# Tuning a nanobody against the exosporium leader peptide

The target, the exosporium leader peptide from Bacillaceae: MVTVKSFSFNEAAIGSFSLPLTLPAGQEFFLTSIIASNIAPGDQLKFDGTIGWSVNAVLPGLAELIIRIRRGSSTGPVVFETSDNLFLSVNLGGSLLGNITTSVNHAEIAQVGTPTSETYFLTARFQNLLNIGTTSIVGPVHFSGTVYGP

The starting nanobody: QVQLQESGGGLVQAGGSLRLSCTTSGLISDVNEYSWFRQAPGEEREFVGAILNQTDKTDYADSVKGRFTISRDNAKNTFYLQMNSLKTEDTAVYYCAATLTLAGRRPEKYNYWGQGTQVTVSS

The two are predicted to dock like this:
Amino acid sequence: MVTVKSFSFNEAAIGSFSLPLTLPAGQEFFLTSIIASNIAPGDQLKFDGTIGWSVNAVLPGLAELIIRIRRGSSTGPVVFETSDNLFLSVNLGGSLLGNITTSVNHAEIAQVGTPTSETYFLTARFQNLLNIGTTSIVGPVHFSGTVYGP
Amino acid sequence: QVQLQESGGGLVQAGGSLRLSCTTSGLISDVNEYSWFRQAPGEEREFVGAILNQTDKTDYADSVKGRFTISRDNAKNTFYLQMNSLKTEDTAVYYCAATLTLAGRRPEKYNYWGQGTQVTVSS
Repeated sequence: MVTVKSFSFNEAAIGSFSLPLTLPAGQEFFLTSIIASNIAPGDQLKFDGTIGWSVNAVLPGLAELIIRIRRGSSTGPVVFETSDNLFLSVNLGGSLLGNITTSVNHAEIAQVGTPTSETYFLTARFQNLLNIGTTSIVGPVHFSGTVYGP
Repeated sequence: QVQLQESGGGLVQAGGSLRLSCTTSGLISDVNEYSWFRQAPGEEREFVGAILNQTDKTDYADSVKGRFTISRDNAKNTFYLQMNSLKTEDTAVYYCAATLTLAGRRPEKYNYWGQGTQVTVSS
């Protein structure tokens, strides 16, 4: 039987002061972090995240959000990376607007030598060097971490 | 670890101005939000204002909006609370704080706190 040793989460709702975040393309921003506590060698770690984002563009094209989980610091080792994409096409009114909520999950076996706590950071980067327009994290942003004993 | 130290508190007459400083050190590149909170005797800590570390976007409590301004000097790793048009109701211990999250105005989401500096506004 697997037991939960710790659980933590952080969140920002749509409309909170920290959102929307309109970010330059190519720049990585960290969104939030959690502390995973009571990690022992061989424990299982599970991370879950939700990121609402939008693109408002003037040309049809592909917009990409690259999402990472980093260990230890906002620039620390990447333990998980994924991406999600929006293809934007013209509609009536002449603007190209896309909204999507991206969910991520990741599991790993703890690679620690002694019991410890670790901070994990959820980060995002827009990859739209060929895209003209604005890209924003609009929310919600939710990130959780769970530590399971063997 | 993030360390914070307030300075600049003191006694000031109503209608006057005061600038508080918060000097930061440690792993400050990991900070997402910096905030000012205040606490009057017998009361809970009250949100005053915040600045997002990555964008410099600011937010203020309604009671201080238009009178207080947060700014920062990244070369000195310092952010400031400029308090203008002070009222006796602004008397409190003022704390600066930092979080690694998107905390909004919630003091329980702040992990790192300064020691506090007293501001007293006399009539």

The site combines a target loop, Ser16 to Pro20, with strand residues including Asn10 to Ala12 and Phe29 to Ser33. Ser73, Ser74 and Phe121 also take part. All three nanobody binding loops (CDRs) reach this surface. Numbering runs sequentially along each chain rather than following an antibody scheme.

Every structure and outcome here comes from a prediction model, with no binding measured. Each mutant is built on, and compared with, the working design, meaning the best so far.

## 1. Aspartate 59 to tyrosine

The nanobody's Asp59, in CDR2, rests against the target's Phe17. Tyrosine brings a predicted gain in affinity and enters the working design.

Tyr59 keeps that contact and hydrogen-bonds to the target's Ser18, as does the backbone of the nanobody's Ala103. A ring tipped with a hydroxyl probably suits these aromatic and polar neighbors better than a charged group does.

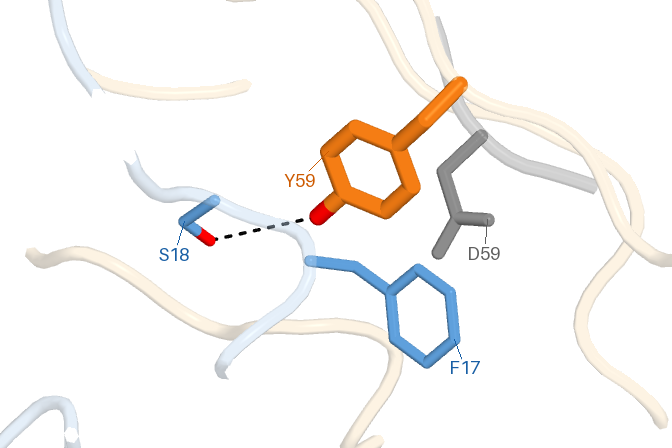
Aspartate 59 to tyrosine beside the target's Phe17 and Ser18, with the old side chain gray, the new one orange and target residues blue. The close-ups each come from a single predicted structure, whose polar contacts are dashed; a bond that most other predictions lack is treated as absent in the text.

## 2. Tyrosine 59 to serine

Tyr59 now engages the target's Phe17 and Ser18. With serine, predicted affinity is much lower.

Ser59 still touches Phe17, but the bonds to Ser18 from this position and from Ala103 disappear. A hydroxyl on so short a side chain likely cannot reach.

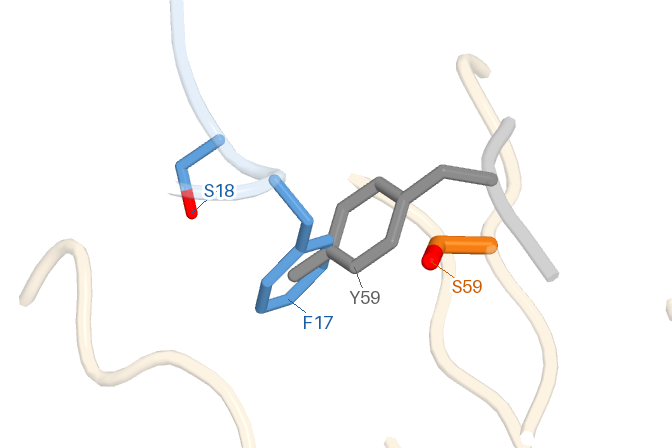
Tyrosine 59 to serine, with the target's Phe17 and Ser18.

## 3. Tyrosine 59 to methionine

The same tyrosine, spanning the target's Phe17 and Ser18, becomes a flexible, nonpolar residue. The result is a predicted loss, milder than with serine.

Met59 keeps the Phe17 contact, while the same bonds to Ser18 vanish. Bulk seems to help here, and bulk with a well-placed hydroxyl helps more.

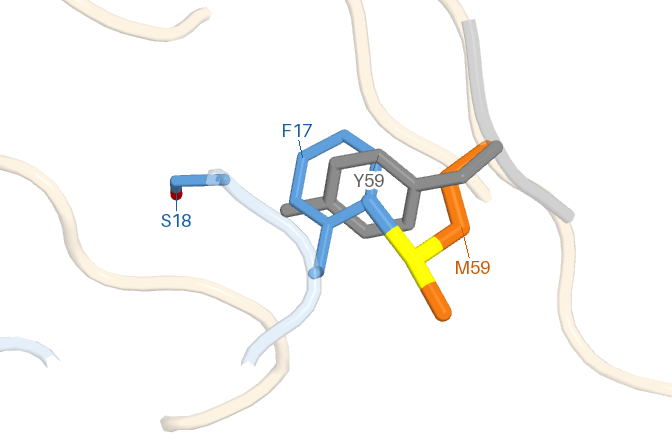
Tyrosine 59 to methionine, with the target's Phe17 and Ser18.

## 4. Leucine 102 to tyrosine

Leu102, in CDR3, nestles among the target's Ala12, Ser18, Leu21, Leu31 and Val141. Predicted affinity falls sharply.

Tyr102 picks up the target's Leu19 but loses Val141, and the nanobody's Asn32, Lys57 and Ala103 lose hydrogen bonds. The ring may be too large for this mostly greasy pocket.

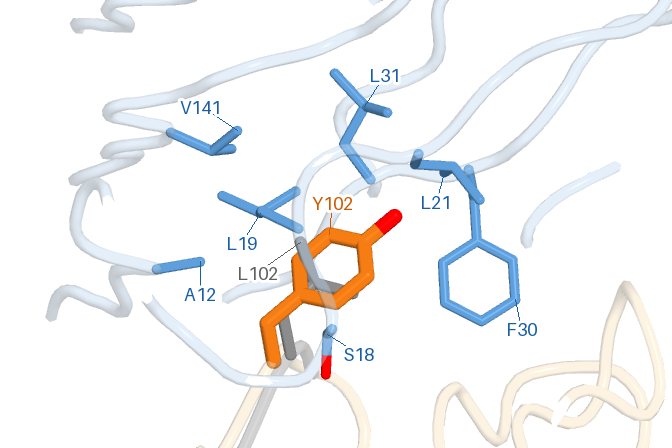
Leucine 102 to tyrosine among the target's Ala12, Leu19, Leu31 and Val141.

## 5. Aspartate 30 to asparagine, glutamate 33 to tyrosine

In CDR1, Asp30 hydrogen-bonds to the target's Ser74 and touches Ser73 and Phe121, while Glu33 bonds to the target's Ser18. The pair produces a large predicted loss.

Asn30 stays against Ser73 and Phe121, and Tyr33 lies against Phe17 and Ser18, but neither retains the old hydrogen bonds. The acidic groups may be better acceptors, though either mutation could be responsible.

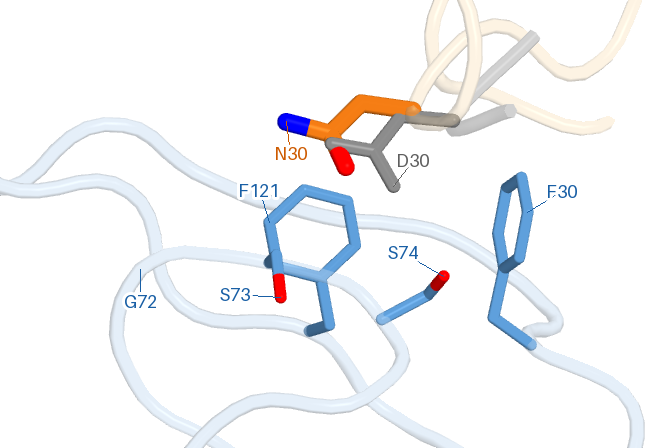
Aspartate 30 to asparagine near the target's Ser73, Ser74 and Phe121.

## 6. Threonine 101 to glycine

Thr101, in CDR3, contacts the target's Asn10 and hydrogen-bonds to its Thr32. Glycine leaves predicted affinity far lower.

Gly101 only grazes the target's Leu31 and Thr32, and the nanobody's Arg106 loses its bond to the backbone of the target's Glu11. Removing the side chain probably sacrifices contact and loosens the loop.

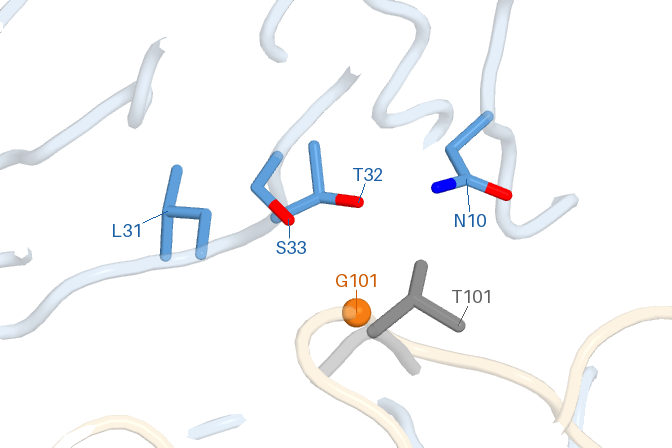
Threonine 101 to glycine, with the target's Asn10, Leu31 and Thr32.

## 7. Glutamate 33 to alanine

This time the nanobody's Glu33, which bonds to the target's Ser18, changes alone. The predicted loss is large.

Ala33 makes no lasting contact, and Leu102 slips away from the target's Ser18 and Leu21. New contacts elsewhere do not compensate, suggesting that the glutamate helps hold the target loop in position.

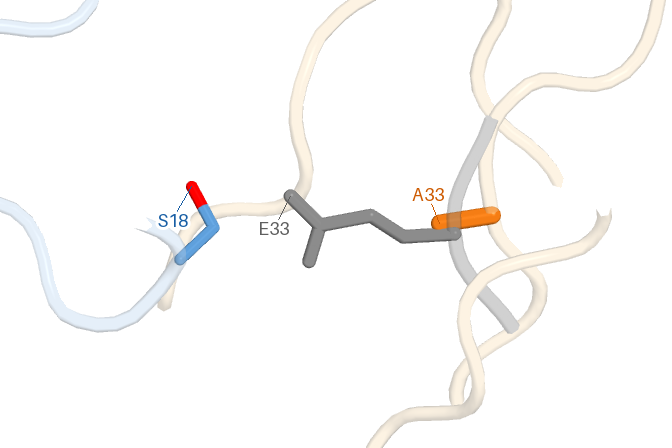
Glutamate 33 to alanine beside the target's Ser18.

## 8. Glutamine 54 to proline

Gln54, in CDR2, lies against the target's Phe29 and Phe30 and hydrogen-bonds to the Phe30 backbone. Predicted affinity drops steeply.

The nanobody can no longer be placed reliably, so any explanation is tentative. Proline cannot donate a hydrogen bond and may distort CDR2.

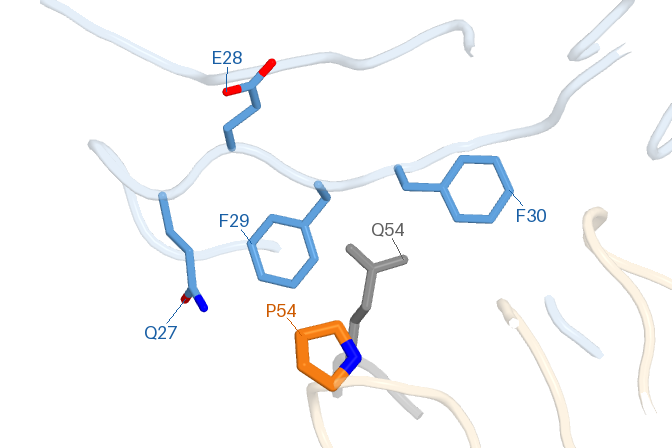
Glutamine 54 to proline near the target's Phe29 and Phe30.

## 9. Asparagine 32 to valine, threonine 101 to serine

The nanobody's Asn32 touches the target's Phe30 and bonds to its Leu31 backbone. Thr101 meets the target's Asn10 and Thr32. Together the mutations give a predicted gain, and both join the working design.

Val32 stays against Phe30 and Ser101 against Asn10. Both positions lose their hydrogen bonds, while the nanobody's Leu100 gains a backbone-to-backbone bond with the target's Ser33. Valine may suit the aromatic surface, or serine may let CDR3 settle closer, but neither can be credited alone. The bond to Thr32 appears dispensable, so it probably does not explain the glycine result.

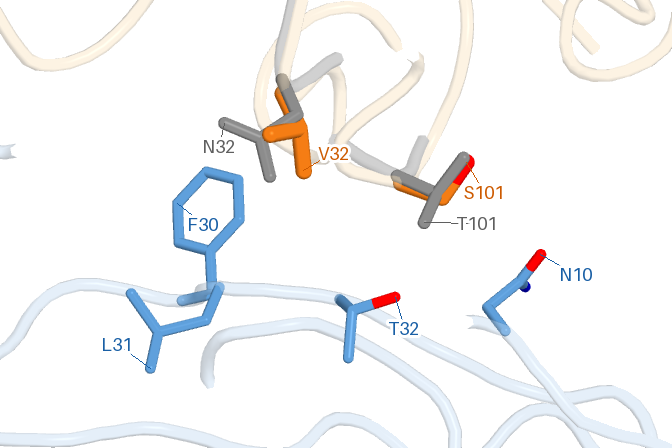
Asparagine 32 to valine and threonine 101 to serine, with the target's Asn10, Phe30, Leu31 and Thr32.

## 10. Serine 29 to asparagine, leucine 102 to glycine

The nanobody's Ser29 brushes the target's Phe30 and Ser74, while Leu102 now sits against the target's Ala12, Ser18 and Val141. This mutant's predicted affinity is much lower.

No dependable arrangement of the complex emerges. Emptying the leucine's pocket is a plausible cause, though Asn29 may contribute.

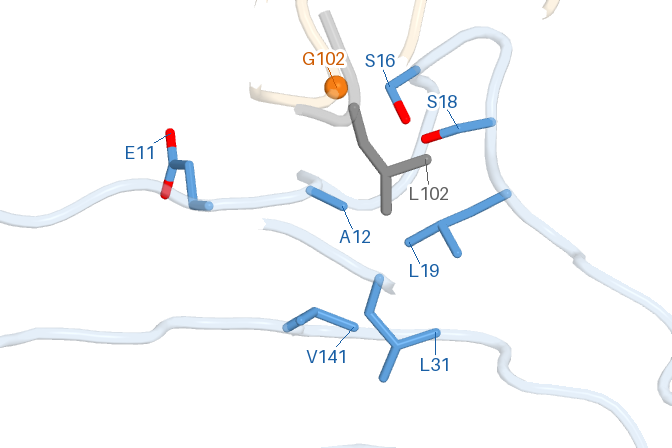
Leucine 102 to glycine among the target's Ala12, Ser18 and Val141.

## 11. Tyrosine 59 to arginine, glycine 104 to leucine

Tyr59 covers the target's Phe17 and Ser18, and the backbone of Gly104, in CDR3, bonds to that same serine. A large predicted loss follows.

The binding geometry becomes uncertain. Arginine may be a poor substitute for the ring, or leucine may crowd a close backbone approach.

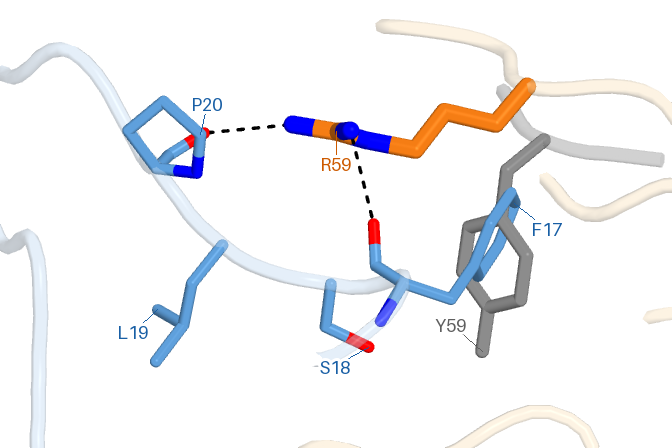
Tyrosine 59 to arginine, with the target's Phe17, Ser18, Leu19 and Pro20.

## 12. Valine 31 to leucine, glutamine 54 to phenylalanine

The nanobody's Val31 skims the target's Phe30, while Gln54 contacts Phe29 and Phe30 and bonds to the latter's backbone. Predicted affinity comes out far lower.

The model settles on no trustworthy placement. Phenylalanine, like proline, lacks glutamine's hydrogen-bonding amide, which may matter, but the leucine's effect cannot be separated.

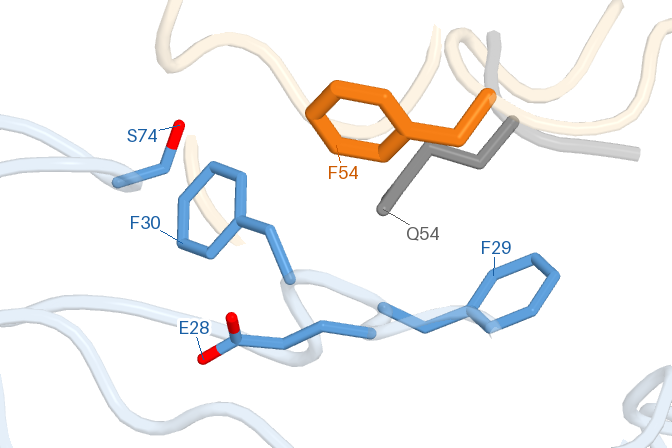
Glutamine 54 to phenylalanine near the target's Phe29 and Phe30.

## 13. Valine 32 to phenylalanine, leucine 52 to threonine

Val32 touches the target's Phe30, and Leu52, in CDR2, touches the target's Leu21. The combination incurs a heavy predicted loss.

Phe32 reaches both target residues, while Thr52 loses steady contact. The nanobody's Leu100 loses its backbone-to-backbone bond with Ser33, and Ala103 its bond to Ser18. The larger ring may displace CDR3, or threonine may leave a gap.

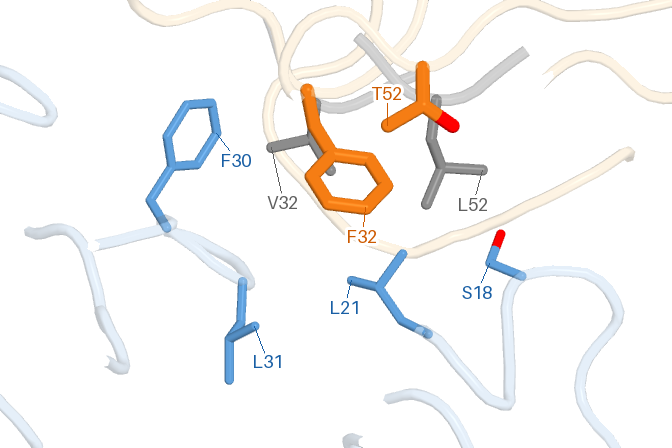
Valine 32 to phenylalanine and leucine 52 to threonine, with the target's Leu21 and Phe30.

## 14. Leucine 102 to tyrosine

This mutation returns on the updated working design, where Leu102 meets the target's Ala12, Ser18 and Val141. Predicted affinity is again much lower.

This time the complex cannot be modelled with confidence. The repeated result supports the idea that the pocket has little room for tyrosine.

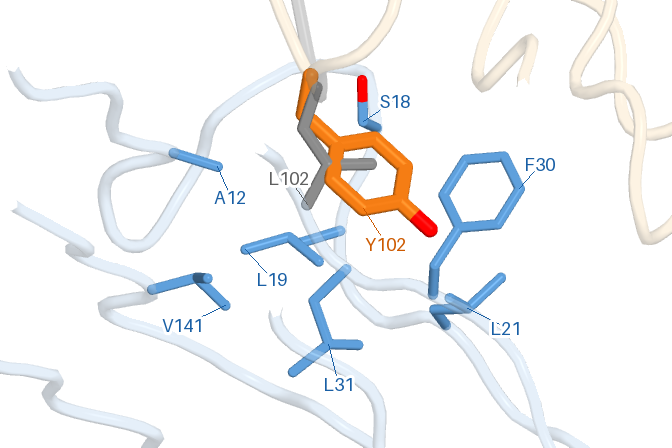
Leucine 102 to tyrosine, with the target's Ala12, Ser18 and Val141.

## 15. Leucine 52 to glycine

The nanobody's Leu52, resting against the target's Leu21, now changes alone. Glycine causes a large predicted loss.

Gly52 makes no persistent contact, and the nanobody's Lys57 and Ala103 lose their hold on the target's Ser18. The leucine probably provides both hydrophobic contact and support for its neighbors.

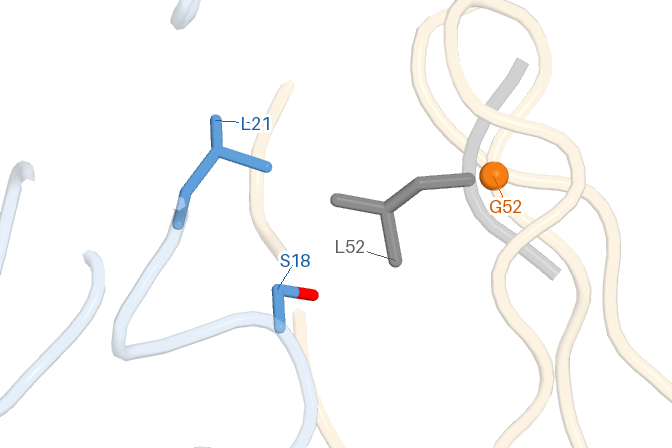
Leucine 52 to glycine beside the target's Ser18 and Leu21.

## 16. Leucine 100 to isoleucine

Leu100, in CDR3, hydrogen-bonds through its backbone to the target's Ser33. With its isomer, predicted affinity is far lower.

Ile100 keeps those bonds and even adds contact with Ser33, so the local contacts do not explain the loss. Lys57 and Ala103 again let go of the target's Ser18, perhaps because branching nearer the backbone shifts CDR3.

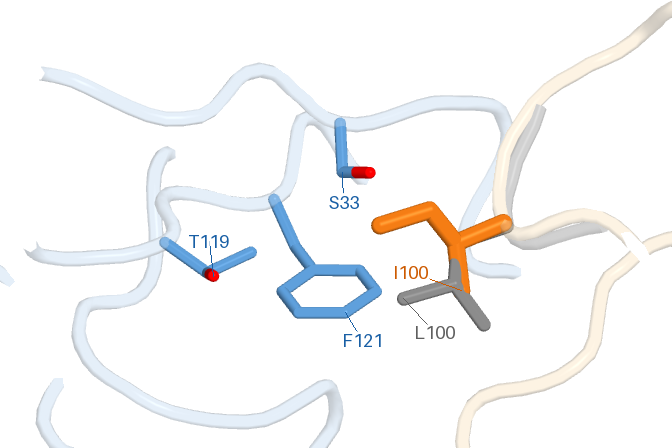
Leucine 100 to isoleucine near the target's Ser33, Thr119 and Phe121.

## What this target wants

The best design is mutant 9, carrying Val32, Tyr59 and Ser101. Its predicted affinity is much higher than the starting nanobody's, and its interface is modelled with confidence.

Its sequence: QVQLQESGGGLVQAGGSLRLSCTTSGLISDVVEYSWFRQAPGEEREFVGAILNQTDKTYYADSVKGRFTISRDNAKNTFYLQMNSLKTEDTAVYYCAATLSLAGRRPEKYNYWGQGTQVTVSS

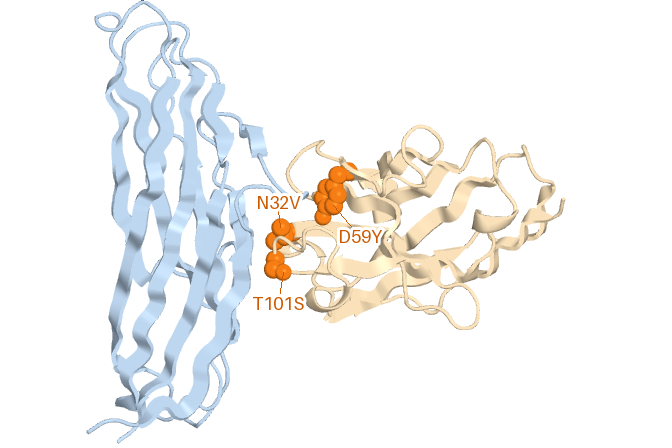
The final complex, with the target pale blue, the nanobody pale orange and side chains that differ from the start as orange spheres.

The predictions favor a binder that surrounds the target's Phe17 and Ser18. That means tyrosine at nanobody position 59, glutamate at 33, and the backbone of Ala103 and Gly104 close enough to hydrogen-bond. They also favor leucine at 52 and 102 for the neighboring hydrophobic surface, and at 100, where the backbone pairs with the target's Ser33.

Valine 32 and serine 101 are favored as a pair. Gln54 and Asp30 look worth keeping for their bonds to the target's Phe30 and Ser74, although Asp30 never changed alone. Arg106 forms a salt bridge with the target's Glu11, and Lys109 bonds to its Asn10, but neither was varied.

The predictions argue against stripping side chains from nanobody positions 33, 52 or 101, shrinking 59, or introducing proline at 54, isoleucine at 100 or tyrosine at 102. Added bulk is favored at 59, where the chemistry matches the target, while new contacts that come with a weaker hold on the target's Ser18 tend to accompany predicted losses.